# Substitutions in a minibinder against ribonuclease P protein component 1

The target is ribonuclease P protein component 1 from Thermoprotei.

Target sequence: MRYSRRNLKCHELVGLEVTVLDHSSKSFAGIYGRVVWETKNMLIIEREGREVMVPKLYGRFSFKLPSGDTVVIEGREVLGRPEERPRMCR

Starting minibinder: DKKAEKIIFKLIALMQEALERINKSGDKEKAEEVKKLQYELVSVMDKIDDGDESYVEKLEKVVKKIEKMKDPGVDVKEIKKVIQ

The two are predicted to dock like this:
């Protein structure tokens, strides 16, 4: 299934470029990098060779899709383990 | 549950601030210690989401580790404020 705005929650997020547009914790806002891992509740974003752990919940994220398109989504919409969340879309 | 989730998220954020300061100083061992504690906090959060009541004991253990950490990269008062 190709990535799109409507099905982003159905895909593993590892490998996508991401920007944290807003977050309840100010220390996360403005973080930009590439998702290298995710858990049920967290995105692990690599920036400048270091990993930053950002909660999905209470965050607003901009993802760059493989197509080059950009999708803005609330973190609560992509909660769930990457091995489980895509299956829920089948 | 909601109170524990807020404490965990605040601790994760605080540990991220600590990591940024520690990484600037170049202390790789301390950075690894702090990152390990972040992952322990994530594990507690997962237990809460799964309805696993053992999260209480695990959270207490992680909090004790954070409180006892030398040179945590953040003001100890900030840690205590979150935990209170």

Every structure and binding effect here is a computer prediction, not a measurement.

Step 1. Is predicted binding enhanced by F9M with I12V? Result: No, it is essentially unaltered. On the binder's first helix, Met9 covers the same target residues as Phe9 (Pro55, Leu57 and Tyr58), while the shorter Val12 trades the target's Met42 for Met53. An aromatic ring seems optional at position 9. The starting design remains the parent, the best so far.

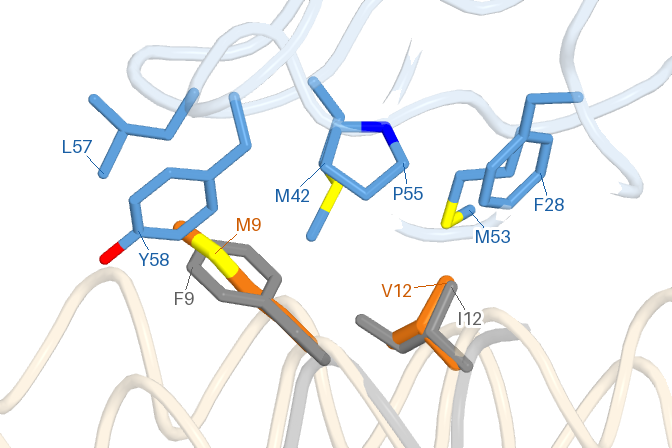
F9M and I12V near the target's Met42, Met53, Pro55, Leu57 and Tyr58, with old side chains gray, new ones orange and target residues blue. Dashes in these pictures mark polar contacts in a single prediction; the text follows the consensus of the predictions, so the two can differ.

Step 2. If only gains count, does the combination of F9D, M45K, D46F and D50E qualify? Result: It doesn't; predicted binding falls sharply, and the complex cannot be modelled reliably. Asp9 would put a charge against the target's largely nonpolar Pro55, Leu57 and Tyr58. That is a plausible cost, though the three second-helix substitutions may contribute.

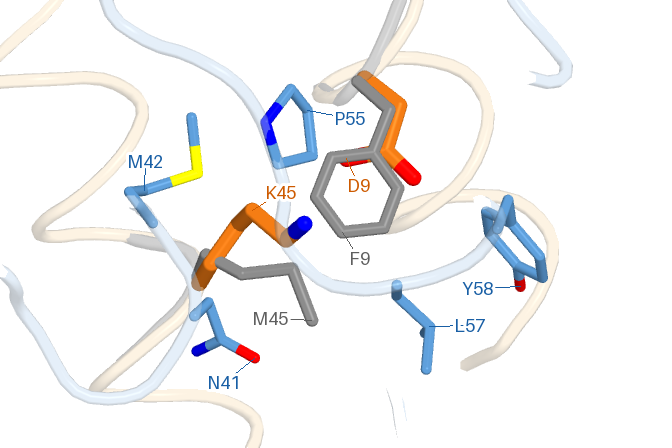
F9D and M45K laid onto the parent's pose, beside the target's Asn41, Met42, Pro55, Leu57 and Tyr58.

Step 3. Are E17D, Q38E, D46E and D50S together likely to strengthen binding? Result: No, they probably weaken it, and the binder's placement becomes uncertain. In the parent, Glu17 rests on the target's Ser27, and Asp50 forms a salt bridge with the target's Lys40 that serine cannot make. No single substitution can be blamed.

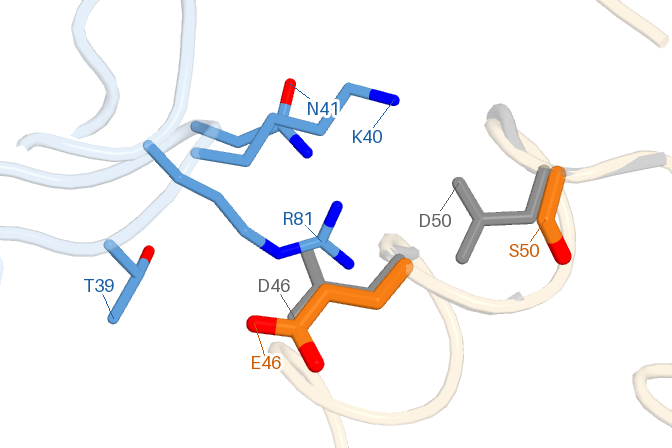
D46E and D50S laid onto the parent's pose, near the target's Thr39, Lys40, Asn41 and Arg81.

Step 4. Should D50E alone bind worse than the parent? Result: No, it should bind about the same, so the parent stays. Glu50 keeps the negative charge but loses the salt bridge to the target's Lys40, and the binder's Met45 leaves the target's Asn41. The bridge itself appears dispensable.

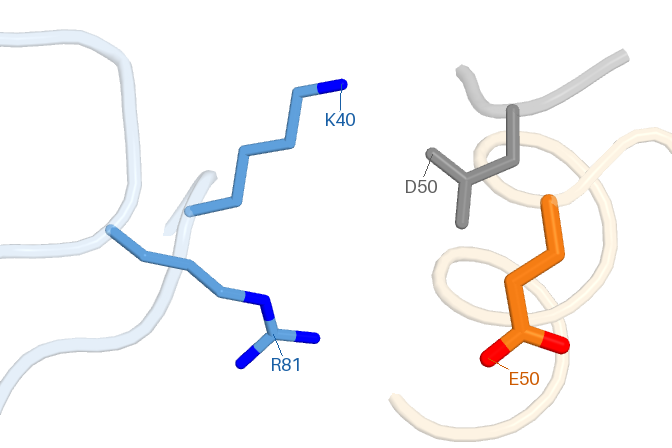
D50E beside the target's Lys40 and Arg81.

Step 5. Do N23D and D50Y enhance predicted binding? Result: No, it is diminished, with no dependable docked structure. The parent's Asn23 lies against the target's Arg50, where an acid might seem welcome. Tyr50, however, replaces a negative charge near the target's Lys40 with a bulky ring. Either change could be responsible.

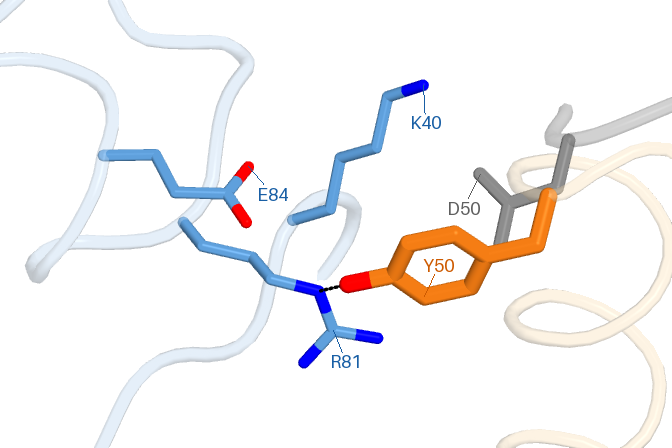
D50Y near the target's Lys40, Arg81 and Glu84.

Step 6. Does Q38I earn a place by improving binding? Result: It doesn't; predicted binding goes down, and the model cannot settle on a placement. Gln38, on the binder's second helix, only grazes the target's Met53, so the contacts don't explain the loss.

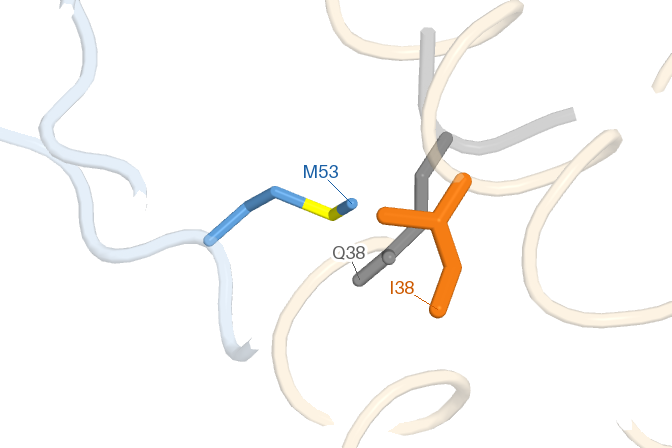
Q38I beside the target's Met53.

Step 7. Is the set F9I, A13V, Q16L and D50E likely to strengthen binding? Result: No, it probably weakens it, leaving the binding mode unclear. The parent's Ala13 and Gln16 both touch the target's Phe28, and Gln16 also hydrogen-bonds to the backbone of the target's Met53. Leucine cannot make that side-chain bond, and valine may crowd Phe28, but neither effect is isolated.

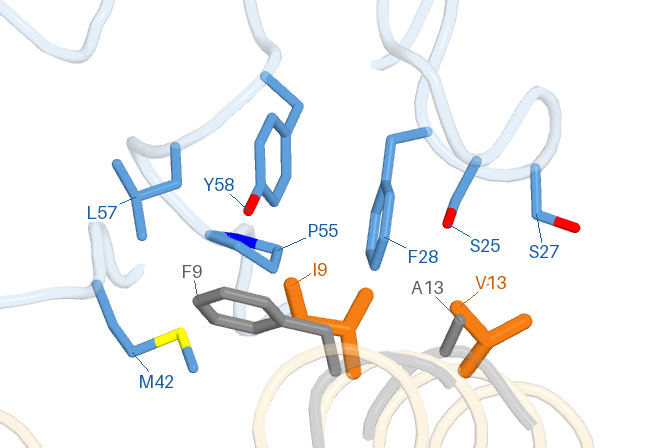
F9I and A13V near the target's Ser27, Phe28, Pro55, Leu57 and Tyr58.

Step 8. Should E17S bind worse than the parent? Result: No, it should be about level, and the parent is unchanged. Glu17 leans on the target's Ser27, whereas the short Ser17 hardly reaches it. This contact seems to contribute little.

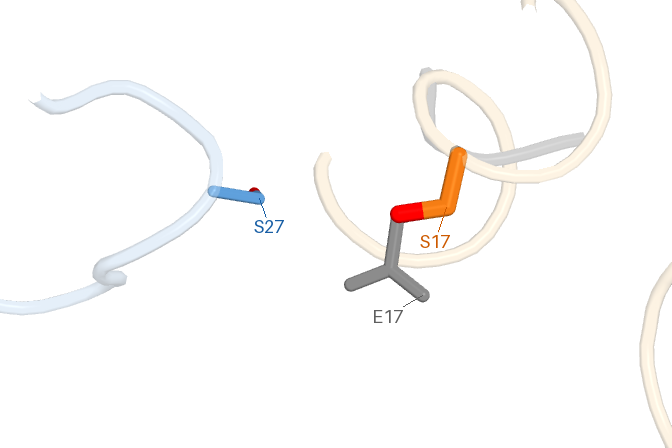
E17S beside the target's Ser27.

Step 9. Is predicted binding enhanced by Y39L? Result: No, it is diminished, and no trustworthy complex emerges. The binder's Tyr39 hydrogen-bonds to the target's Glu51 and packs against its Met53. Leucine has neither the hydroxyl nor the ring's reach, which may explain the drop.

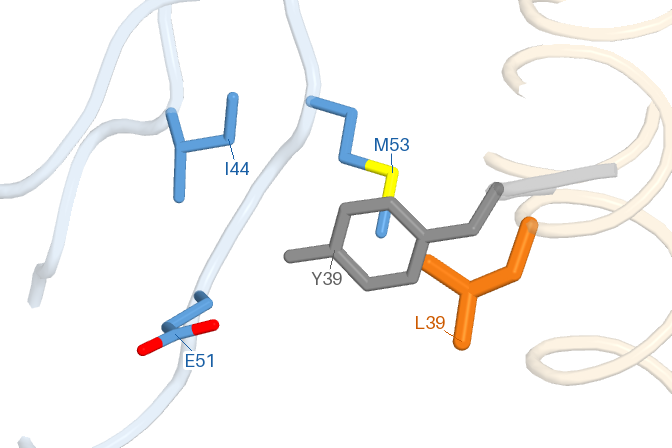
Y39L near the target's Ile44, Glu51 and Met53.

Step 10. With room only for improvements, does D49M qualify? Result: It qualifies; predicted binding goes up, making this the new parent. Asp49, on the second helix, touched the target's Lys40 and hydrogen-bonded to its Asn41. Met49 packs on Asn41 and reaches the target's Leu57, suggesting that a flexible nonpolar chain suits this spot. Elsewhere, the binder's Glu5 gains a hydrogen bond to the target's Tyr58, and its Lys35 swaps a backbone hydrogen bond for a salt bridge at the target's Glu51.

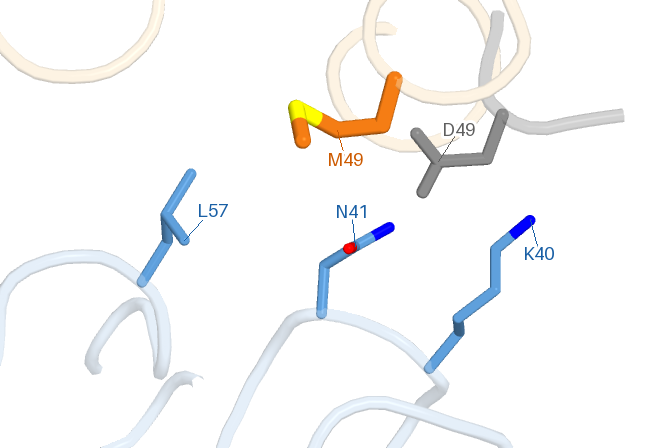
D49M beside the target's Lys40, Asn41 and Leu57.

Step 11. Are Q16K and D50K likely to strengthen binding? Result: No, they probably weaken it greatly, and the docking becomes unreliable. Lys16 would bring a charge to where Gln16 meets the target's nonpolar Val52, and Lys50 would face the like-charged Lys40 of the target. Both could hurt.

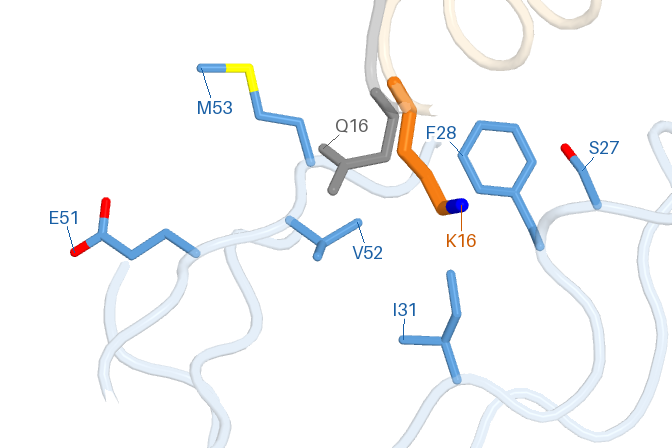
Q16K near the target's Phe28, Glu51, Val52 and Met53.

Step 12. Should K24R bind worse than the parent? Result: No, about the same, and it is not adopted. Neither lysine nor arginine at this first-helix position holds a lasting contact with the target, consistent with a neutral swap.

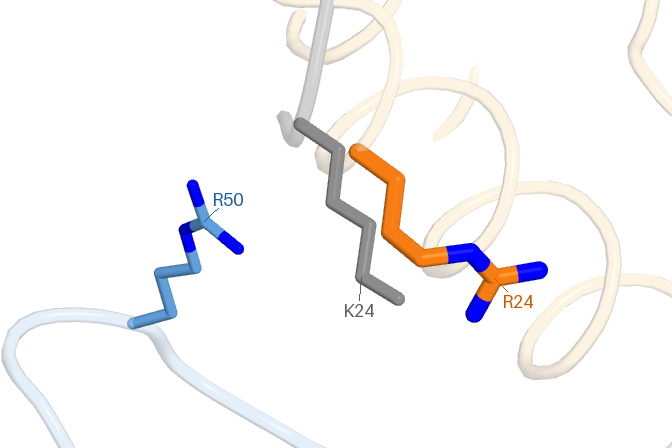
K24R with the target's Arg50.

Step 13. Does E5G enhance predicted binding? Result: No, it is greatly diminished, and the binder has no well-defined position. Glycine removes the side chain that hydrogen-bonds to the target's Tyr58. It may also loosen the start of the first helix.

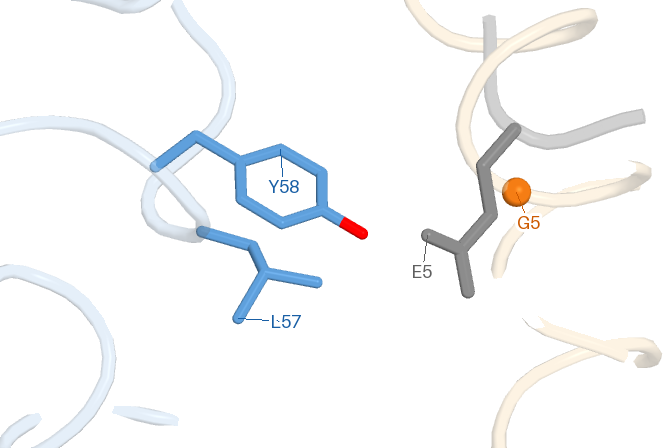
E5G beside the target's Leu57 and Tyr58.

Step 14. Does F9I with K10E qualify as an improvement? Result: It qualifies; predicted binding rises substantially, and this becomes the parent. Ile9 keeps the target's Pro55 and Tyr58 but gives up its His23 and Leu57, the latter now touched by the binder's Glu5. Glu10 rests on the target's Ser25, where Lys10 had no stable contact. The credit belongs to the pair, especially as F9I was also in the unsuccessful set of step 7.

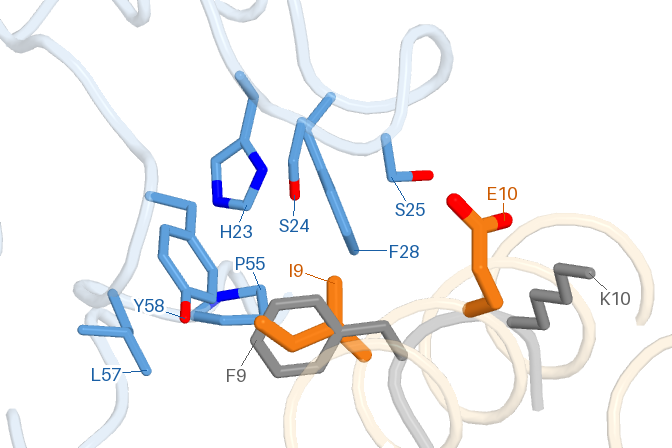
F9I and K10E near the target's His23, Ser25, Pro55, Leu57 and Tyr58.

Step 15. Is N23R likely to strengthen binding? Result: No, it is probably neutral, so the parent stands. The binder's Asn23 lies against the target's Arg50, while Arg23 only brushes that residue and the neighboring Glu51. Loosening this contact apparently costs little.

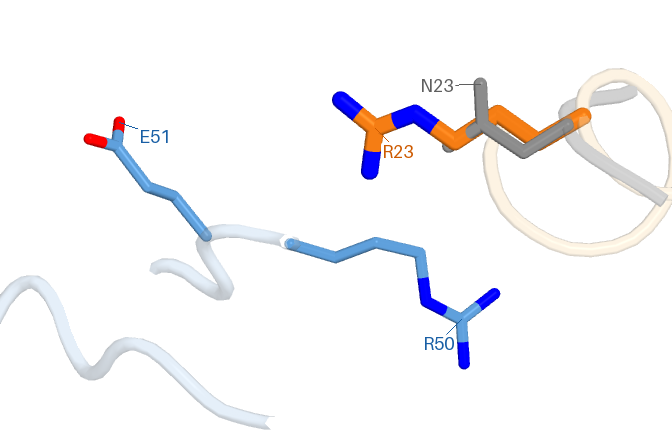
N23R beside the target's Arg50 and Glu51.

Step 16. Should the variant with E10D, I12A, A13I and D46E bind worse than the parent? Result: Yes, it is expected to bind worse. The binder shifts on the target. Asp10 loses the target's Ser25, and Ala12 leaves the target's Met42 for Phe28 and Pro55. Ile13 spreads across the target's Ser25, Ser27 and Phe28, while Glu46 adds hydrogen bonds to its Thr39 and the Asn41 backbone. These gains may not repay the shift, which also pulls the binder's Tyr39 off the target's Met53.

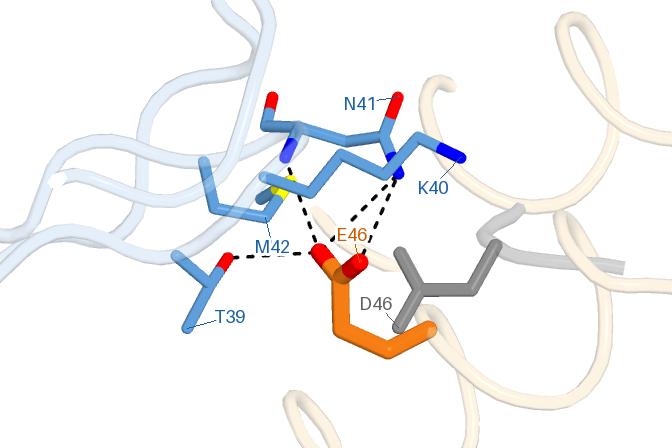
D46E beside the target's Thr39, Lys40, Asn41 and Met42.

Step 17. Is predicted binding enhanced by K2R, K6L, I7K and A13G together? Result: Yes, it is enhanced, and all four are kept. Ala13 touched the target's Phe28, whereas Gly13 makes a backbone hydrogen bond to its Ser27, perhaps because the helix can approach more closely. The binder's Ile12 moves from the target's Met42 onto Phe28. Leu6 lies on the target's Tyr58 as Lys6 did, Arg2 still only skims that ring, and position 7 stays clear of the target. The gain cannot be assigned to one substitution.

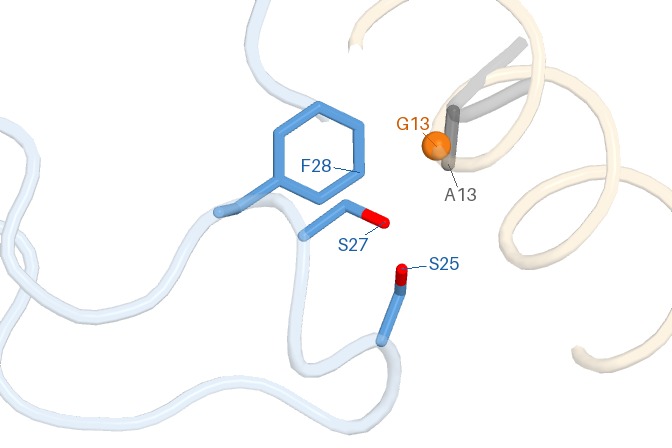
A13G beside the target's Ser25, Ser27 and Phe28.

The step 17 design is the overall best, with a confidently modelled interface and far better predicted binding than the start. It carries K2R, K6L, I7K, F9I, K10E, A13G and D49M.

Final sequence: DRKAELKIIELIGLMQEALERINKSGDKEKAEEVKKLQYELVSVMDKIMDGDESYVEKLEKVVKKIEKMKDPGVDVKEIKKVIQ

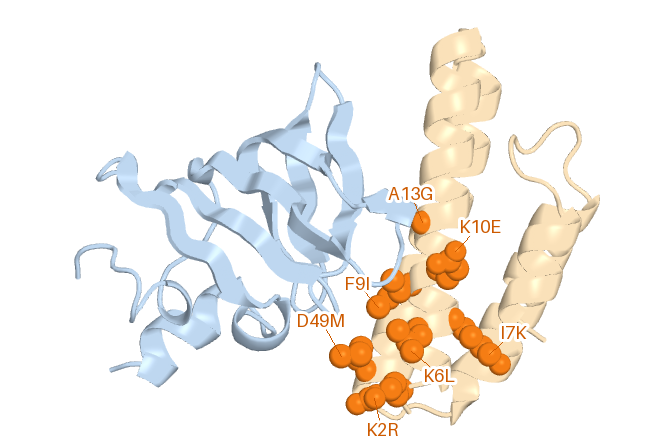
The final complex, with the target pale blue, the binder pale orange and side chains that differ from the start as orange spheres.

So what does this target want? The predictions favor nonpolar cover for its Pro55, Leu57 and Tyr58, supplied by the binder's Leu6, Ile9 and Met49, with Glu5 hydrogen-bonding to Tyr58. Of these, the methionine has the clearest support as a gain on its own. Near the target's Ser27 and Phe28, they favor glycine or alanine at binder position 13, flanked by Ile12 and Gln16. The target's Met53 is covered by the binder's Gln38, Tyr39 and Val42, and the first two are best left alone. Binder position 50, facing the target's Lys40, does best as an acid, while positions 17, 23 and 24 each tolerate a swap.

The predictions disfavor glycine at binder position 5, isoleucine at 38 and leucine at 39. Aspartate at 9, branched side chains at 13, leucine or lysine at 16 and non-acidic residues at 50 also look risky, though each appears only alongside other substitutions.